An antibody Fv against a DUF5776 domain-containing protein

We start with an antibody Fv that is modelled sitting mostly on the loops of its target, a DUF5776 domain-containing protein from Bacillales. All three CDRs of VH take part, along with the first two of VL. Every structure and binding outcome here is an in silico prediction, based on a model's assessment of the interface rather than on measurement.

The target sequence: PRKVKTLVQCDLYNSVDFTEKHKTGGTYPPGTIFTISGMGKTKGGTPRLKTKSGYYLTANTKFVKKI

The starting design: VH: EVQLLESGPGLVKPSQTLSLTCTVSGGSISSGDYEWSWIRQHPGKGLEWIGYIDSSGRAKYNPSLKSRVAMSVDTSKNQFSLTLSSVTAADTAVYYCARFLLSYRYFDIWGQGTLVTVSS VL: DIQMTQSPSSLSASVGDRVTIACRASQSVALALNWYQQKPGKAPKLLIYAADTLYSGVPSRFSGSGSGTDFTLTISSVRPEDFATYFCQQKTGNRSTFGQGTKVDIK

Folding the sequences together gives this model.
Amino acid sequence: PRKVKTLVQCDLYNSVDFTEKHKTGGTYPPGTIFTISGMGKTKGGTPRLKTKSGYYLTANTKFVKKI
Amino acid sequence: EVQLLESGPGLVKPSQTLSLTCTVSGGSISSGDYEWSWIRQHPGKGLEWIGYIDSSGRAKYNPSLKSRVAMSVDTSKNQFSLTLSSVTAADTAVYYCARFLLSYRYFDIWGQGTLVTVSS
Amino acid sequence: DIQMTQSPSSLSASVGDRVTIACRASQSVALALNWYQQKPGKAPKLLIYAADTLYSGVPSRFSGSGSGTDFTLTISSVRPEDFATYFCQQKTGNRSTFGQGTKVDIK
């Protein structure tokens, strides 16, 4: 199982599109650990991490790191 | 290459509504990768974030301006717009539209800016 | 709201000088801090994001450091094209804030 740790405050989204309507409302401080179940991408090709709970998180390694 | 260009009247009378449009060329406004932002700069001063609108049509605004500001997006024209009501001389500034890239968390593309003067 | 305070507000430098600009956030932004350069009459341009990462095409004489609340932009050897105003910027949640700017003038 793949895990990442946040390096900045991150939101979770119910879509690969990180628009306001897709925010789950949860805000997660730096140091939060997520278990990753998969990946998705936007129409433009931007990768997103899919968490175990089925929500999407940034895939940018400046903002999350593998652990 | 993606470019952003501000348009609208350069002179607005006090108490009127300032209206600006940003036209996006070389790319699509419909992408979920971006927030479409307005930022202004008062003469000789720093940058003030006004707010953004995203492709879903939802906007977030600077709390200090929220009561007077509205934004909209027109995907068929590849444009997004700003209105600021009840303007005063304090609203005189260069207004920039800018694209915020969500995956990298920065403003990567800015328009050239348009000066709006509020004067009788 | 997270306020960003830059210091100094202005400085003078000669070509070849090392220039250091500070940015302080009122609350931690972790490493989510960007730097922009603005020349007179022009829109800002991104230099550095995520505190220390150079944007594509930015000369290596620019560097960034810091995390949390205290950040620094350094120009190791100032060139004539570097005389400009520099802004730090953060976005926490849905709100962006900029520092008030630091003007770097030729001495």

Numbering is sequential along each chain. Binder residues carry a VH or VL label, and unlabelled residues belong to the target.

CDR-H1 touches Phe18, Thr42, Thr46 and Arg48, while CDR-H2 gathers around Thr19 and the helical residues Glu20 and Lys21. CDR-H3 reaches Gln9, Phe18, Asn60 and Phe63, and VL covers Val8, Pro30, Lys62 and Phe63. Each candidate is built on, and compared with, the best design so far, which we call the template.

Our first candidate, VH G32L in CDR-H1, is predicted to impair binding severely. The glycine makes a backbone-to-backbone hydrogen bond with Phe18, but with leucine the model cannot place the antibody reliably. A greasy side chain may be a poor neighbour for polar Asp17 and Thr19.

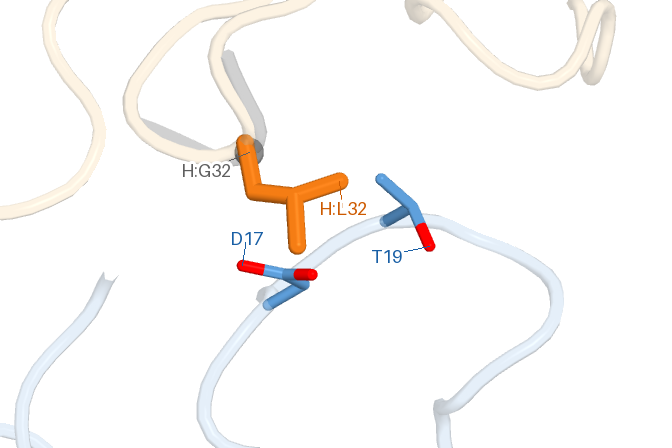
VH G32L laid onto the template's pose, with the old residue gray, the new one orange, and target Asp17 and Thr19 blue. Only one of the repeated predictions is pictured each time, with dashes for its possible hydrogen bonds; the text counts only contacts that most of the models share.

In CDR-H2, VH S55H is also predicted to impair binding greatly. The serine only grazes Thr19, and the histidine version has no dependable binding geometry. Perhaps there is too little room for a ring.

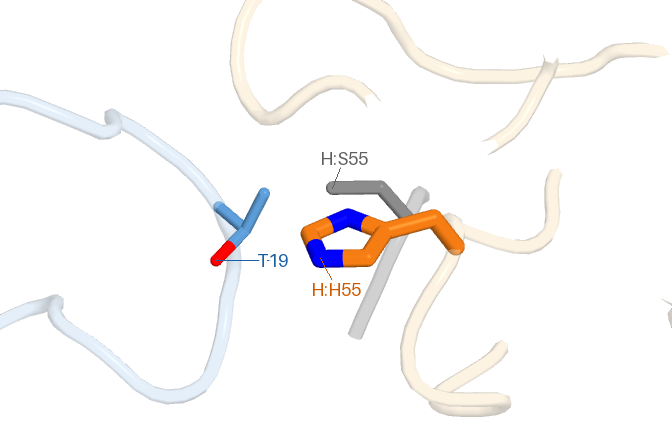
VH S55H beside target Thr19.

Next comes VH G32T, which is predicted to improve binding. In place of glycine's backbone bond to Phe18, threonine hydrogen-bonds to Asp17 and rests against both Asp17 and Thr19. Neighbouring VH Asp33 gives up its contacts with Thr42 and its salt bridge to Arg48, but a compact hydroxyl side chain on this polar loop seems worth the price. This candidate becomes the template.

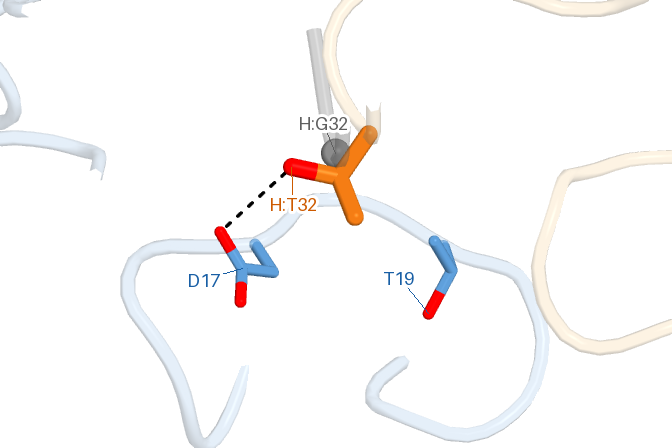
VH G32T with target Asp17 and Thr19.

The CDR-H3 replacement VH S103D is predicted to improve binding substantially. Serine offers only a hydrogen bond from its backbone to Asn60. Aspartate keeps that and adds a salt bridge with Arg48, a hydrogen bond to Thr58 and packing against Thr46. Elsewhere, VH Arg105 now meets Val8, and VL Ala50 meets Phe63. The carboxylate plausibly gives Arg48 the acidic partner it lost in the previous step. We carry this replacement forward too.

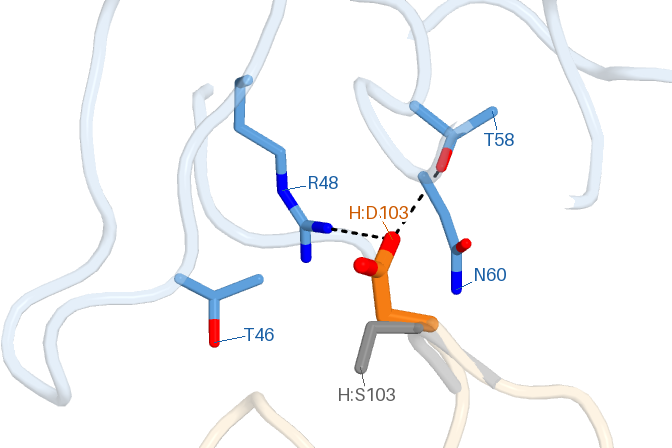
VH S103D among target Thr46, Arg48, Thr58 and Asn60.

Together, VH T32S, VH R105L and VL A32L are predicted to impair binding sharply. In the template, VH Thr32 engages Asp17 and Thr19, VH Arg105 bonds to the Gln9 backbone while lying against Val8 and Phe63, and VL Ala32 touches Val8. The candidate yields no trustworthy pose, so we cannot divide the blame.

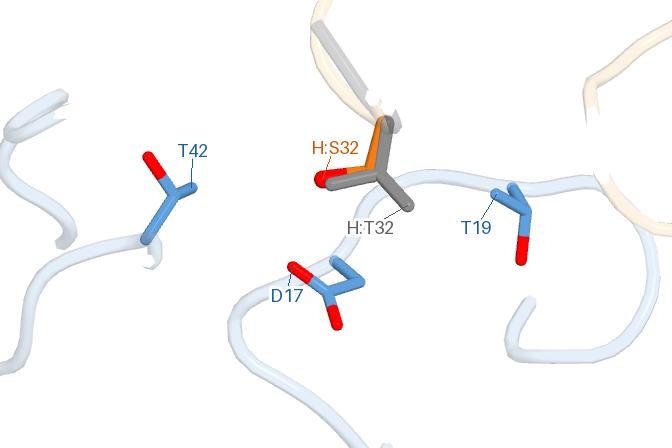
VH T32S laid onto the template's pose, near target Asp17, Thr19 and Thr42.

Over in CDR-L1, VL L31R is predicted to impair binding by a wide margin. Leucine lies on the hydrophobic pair Val8 and Phe63. Arginine leaves both, touching Leu7 and hydrogen-bonding to the backbone of Lys62, which brings two positive charges close together. Repulsion and lost packing probably outweigh the new bond.

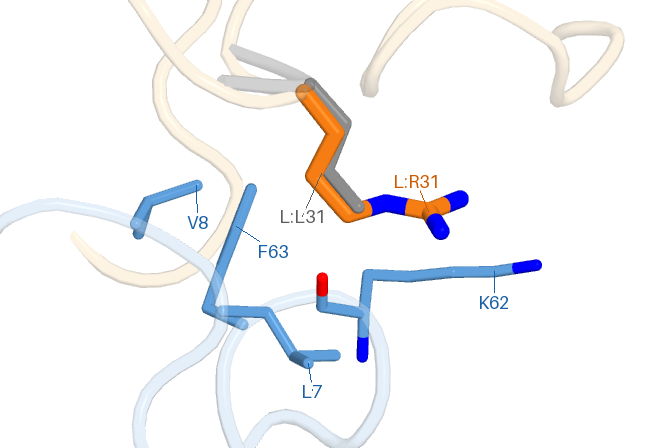
VL L31R with target Leu7, Val8, Lys62 and Phe63.

With VH R105K in CDR-H3, the prediction is heavily impaired binding. Lysine still touches Phe63, but it loses Val8 and the hydrogen bond to the Gln9 backbone, and VL Ala50 parts from Phe63. Positive charge alone is apparently insufficient. Arginine's longer reach and flat guanidinium group may let it pack and donate a hydrogen bond at once.

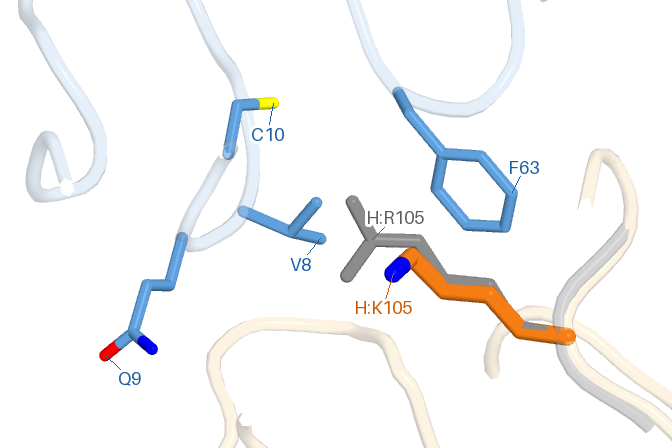
VH R105K with target Val8, Gln9, Cys10 and Phe63.

In the same loop, VH L102F is predicted to impair binding. Leucine contacts Phe18, while phenylalanine contacts both Phe18 and Tyr13. The contacts do not explain this result, and they remind us that touching more of the target need not help.

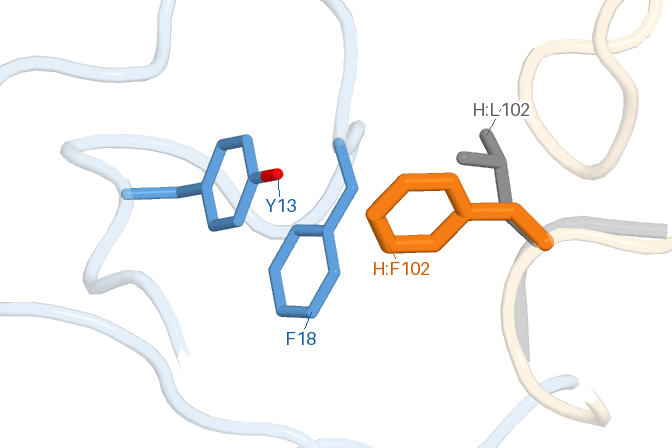
VH L102F beside target Tyr13 and Phe18.

Back in CDR-H1, we try VH T32N, and it is predicted to impair binding. Like threonine, asparagine bonds to Asp17 and sits against Asp17 and Thr19. The losses are elsewhere: VH Asp33 no longer bonds to Thr46, and VH Arg105 leaves Val8. The larger amide may shift how the antibody sits.

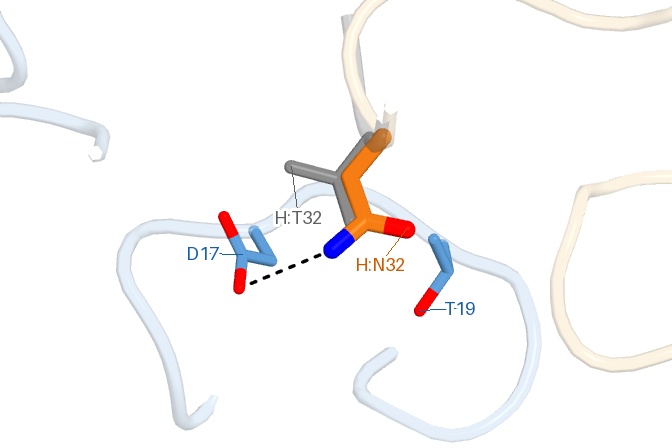
VH T32N with target Asp17 and Thr19.

VL T53I, in CDR-L2, is likewise predicted to impair binding. Both side chains are branched and both lean on Lys62, but only threonine hydrogen-bonds to it. The missing hydroxyl is the likely cause.

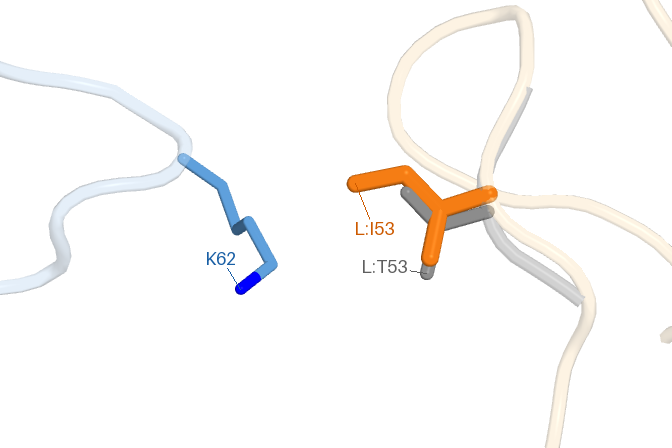
VL T53I next to target Lys62.

Restoring the original glycine through VH T32G is predicted to impair binding. Threonine's hydrogen bond and packing disappear, and glycine merely brushes Asp17, Phe18, Thr19 and Arg48. VH Asp33 recovers its salt bridge to Arg48, but that does not appear to compensate for letting go of Asp17.

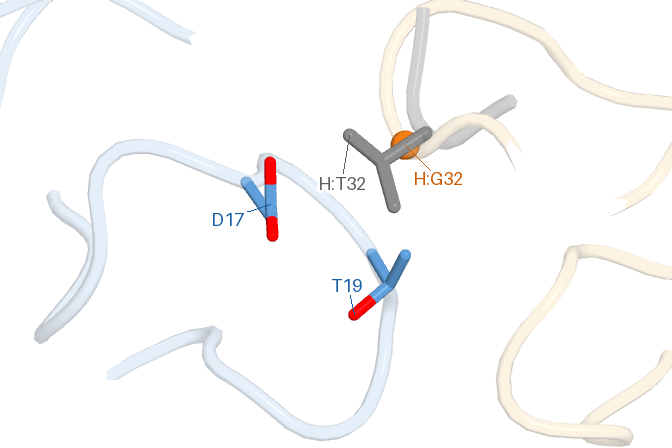
VH T32G with target Asp17 and Thr19.

A candidate combining VH S56L, VL A32N and VL T53Y is predicted to impair binding drastically. In the template, these small residues meet Lys21, Val8 and Lys62, respectively. With all three enlarged, the model finds no convincing arrangement. Crowding is possible, though we cannot say at which site.

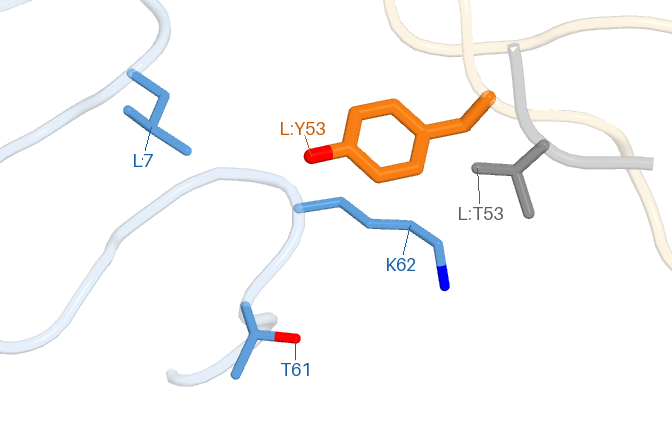
VL T53Y with target Leu7, Thr61 and Lys62.

For VH D33S in CDR-H1, the model predicts impaired binding. Aspartate hydrogen-bonds to Thr46, whereas serine makes no lasting contact, and VH Asp103 also loses its packing against Thr46. Serine may simply be too short to reach this strand.

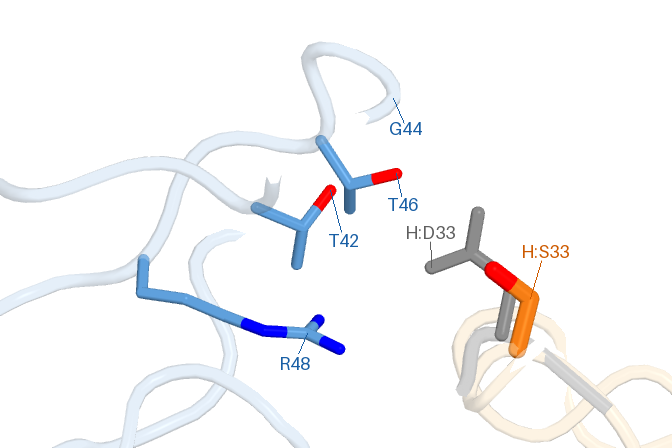
VH D33S near target Thr42, Gly44, Thr46 and Arg48.

Next door, VH T32R is predicted to impair binding. Arginine keeps the packing against Asp17 and Thr19 and trades threonine's hydrogen bond for a salt bridge with Asp17. Yet, just as with asparagine, VH Asp33 loses its bond to Thr46 and VH Arg105 loses Val8. A longer side chain seems to satisfy its own partner at the expense of other contacts.

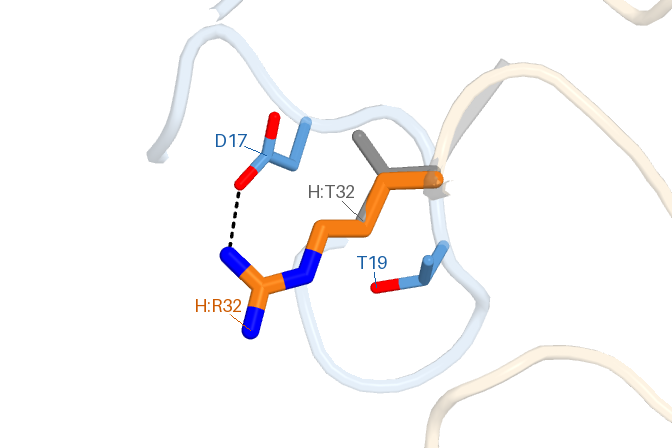
VH T32R with target Asp17 and Thr19.

Now we take VH T32S, VL L31I and VL N94S together, a combination predicted to improve binding. VH Ser32 keeps its hydrogen bond and packing with Asp17 but releases Thr19, which VH Ser56 picks up. VL Ile31 holds Val8 but no longer Phe63. In CDR-L3, where asparagine hardly reaches Glu20 and Lys23, VL Ser94 hydrogen-bonds to both, as a hydroxyl can by donating and accepting. Those bonds are a tempting explanation, but none of the three replacements is tested alone. All three enter the template.

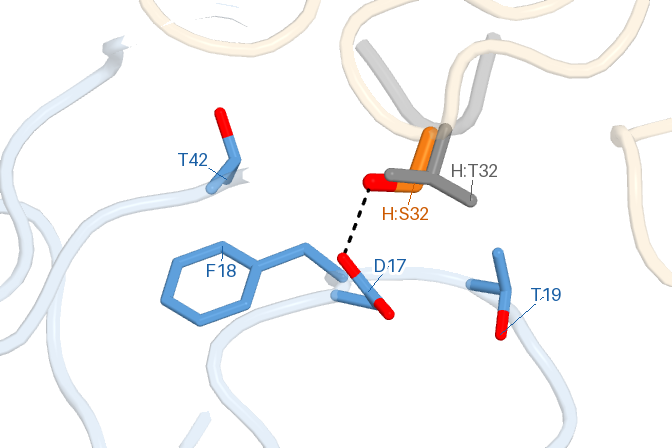
VH T32S with target Asp17, Phe18, Thr19 and Thr42.

The set VH R58L, VH R105N and VL S94Y is predicted to impair binding. In CDR-H2, VH Leu58 preserves arginine's packing against Glu20 and Lys21. VH Asn105 keeps Phe63 but loses Val8 and the Gln9 backbone, while VL Tyr94 forfeits the bonds to Glu20 and Lys23. VH Ser56 also slips off Thr19. Any of these losses could contribute.

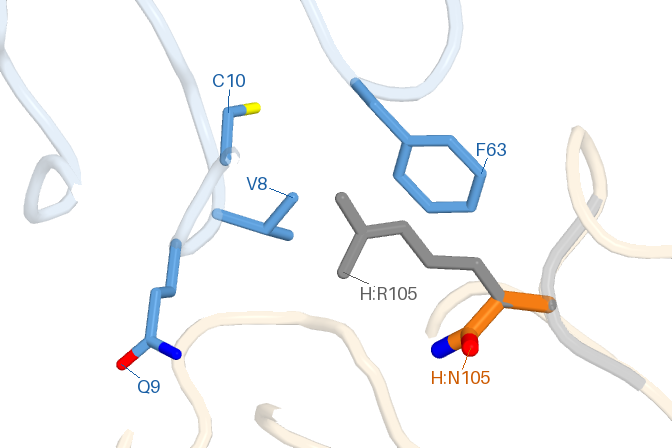
VH R105N with target Val8, Gln9, Cys10 and Phe63.

Within CDR-H3, VH F100W, VH R105L and VH F107Y are jointly predicted to impair binding. Neither aromatic position has a persistent target contact before or after, and VH Leu105 retains only Phe63. Farther off, VH Leu102 leaves Phe18, VL Ser94 loses its bond to Glu20, and VH Asp54 approaches that glutamate's like charge. The bond from VH Asp33 to Thr42, present again in this template, also breaks. Such scattered changes suggest a reshaped loop, without singling out one replacement.

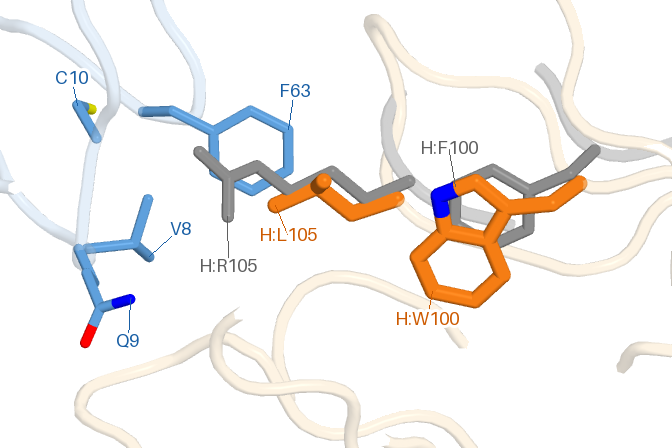
VH R105L and VH F100W with target Val8, Gln9, Cys10 and Phe63.

In CDR-H2, VH D54M is predicted to impair binding strongly. Methionine still touches Thr19 but lacks aspartate's hydrogen bond to the Glu20 backbone. VH Tyr52 stops packing against Glu20, and VH Asp33 loses its bond to Thr42. Although VH Glu35 is no longer close to the like charge of Glu20, that relief seems minor beside losing a bond that may anchor the loop.

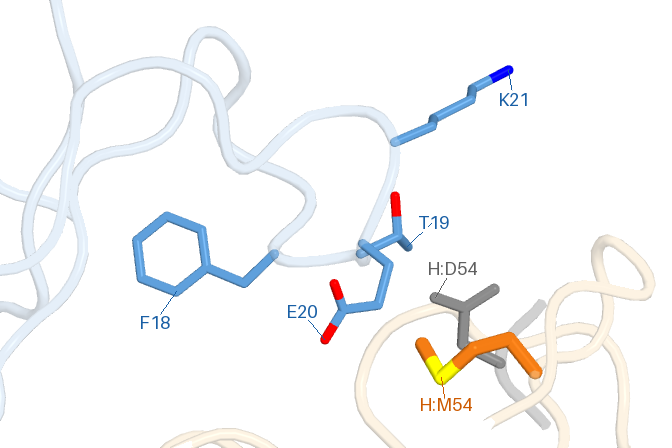
VH D54M with target Phe18, Thr19, Glu20 and Lys21.

The best design overall therefore carries VH G32S, VH S103D, VL L31I and VL N94S. Together they are predicted to improve binding greatly over the start, and the interface is modelled with confidence.

The final design: VH: EVQLLESGPGLVKPSQTLSLTCTVSGGSISSSDYEWSWIRQHPGKGLEWIGYIDSSGRAKYNPSLKSRVAMSVDTSKNQFSLTLSSVTAADTAVYYCARFLLDYRYFDIWGQGTLVTVSS VL: DIQMTQSPSSLSASVGDRVTIACRASQSVAIALNWYQQKPGKAPKLLIYAADTLYSGVPSRFSGSGSGTDFTLTISSVRPEDFATYFCQQKTGSRSTFGQGTKVDIK

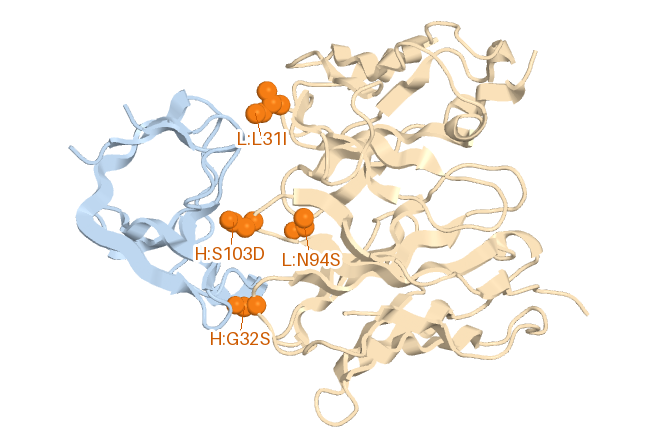
The whole final complex, with the target pale blue, the binder pale orange, and side chains that differ from the start as orange spheres.

So what does this target want from a binder? In CDR-H3, the predictions favor VH Asp103 facing Arg48 and Thr58, the clearest single gain, along with VH Arg105 spanning Val8, Phe63 and the Gln9 backbone. Against Phe18, they prefer VH Leu102 to phenylalanine. They also favor aspartates as hydrogen-bond acceptors, with VH Asp33 at Thr42 and Thr46, and VH Asp54 at the Glu20 backbone.

Around those anchors, the predictions favor small hydroxyl side chains beside charged target residues: serine or threonine at VH 32 for Asp17, threonine at VL 53 for Lys62 and, less certainly, serine at VL 94 for Glu20 and Lys23. Val8 appears best served by an aliphatic residue at VL 31. The changes to avoid, on these predictions, are a positive charge at VL 31, a ring in place of VH Ser55, a long or greasy side chain at VH 32, and lookalike replacements that keep the charge or shape but surrender a hydrogen bond.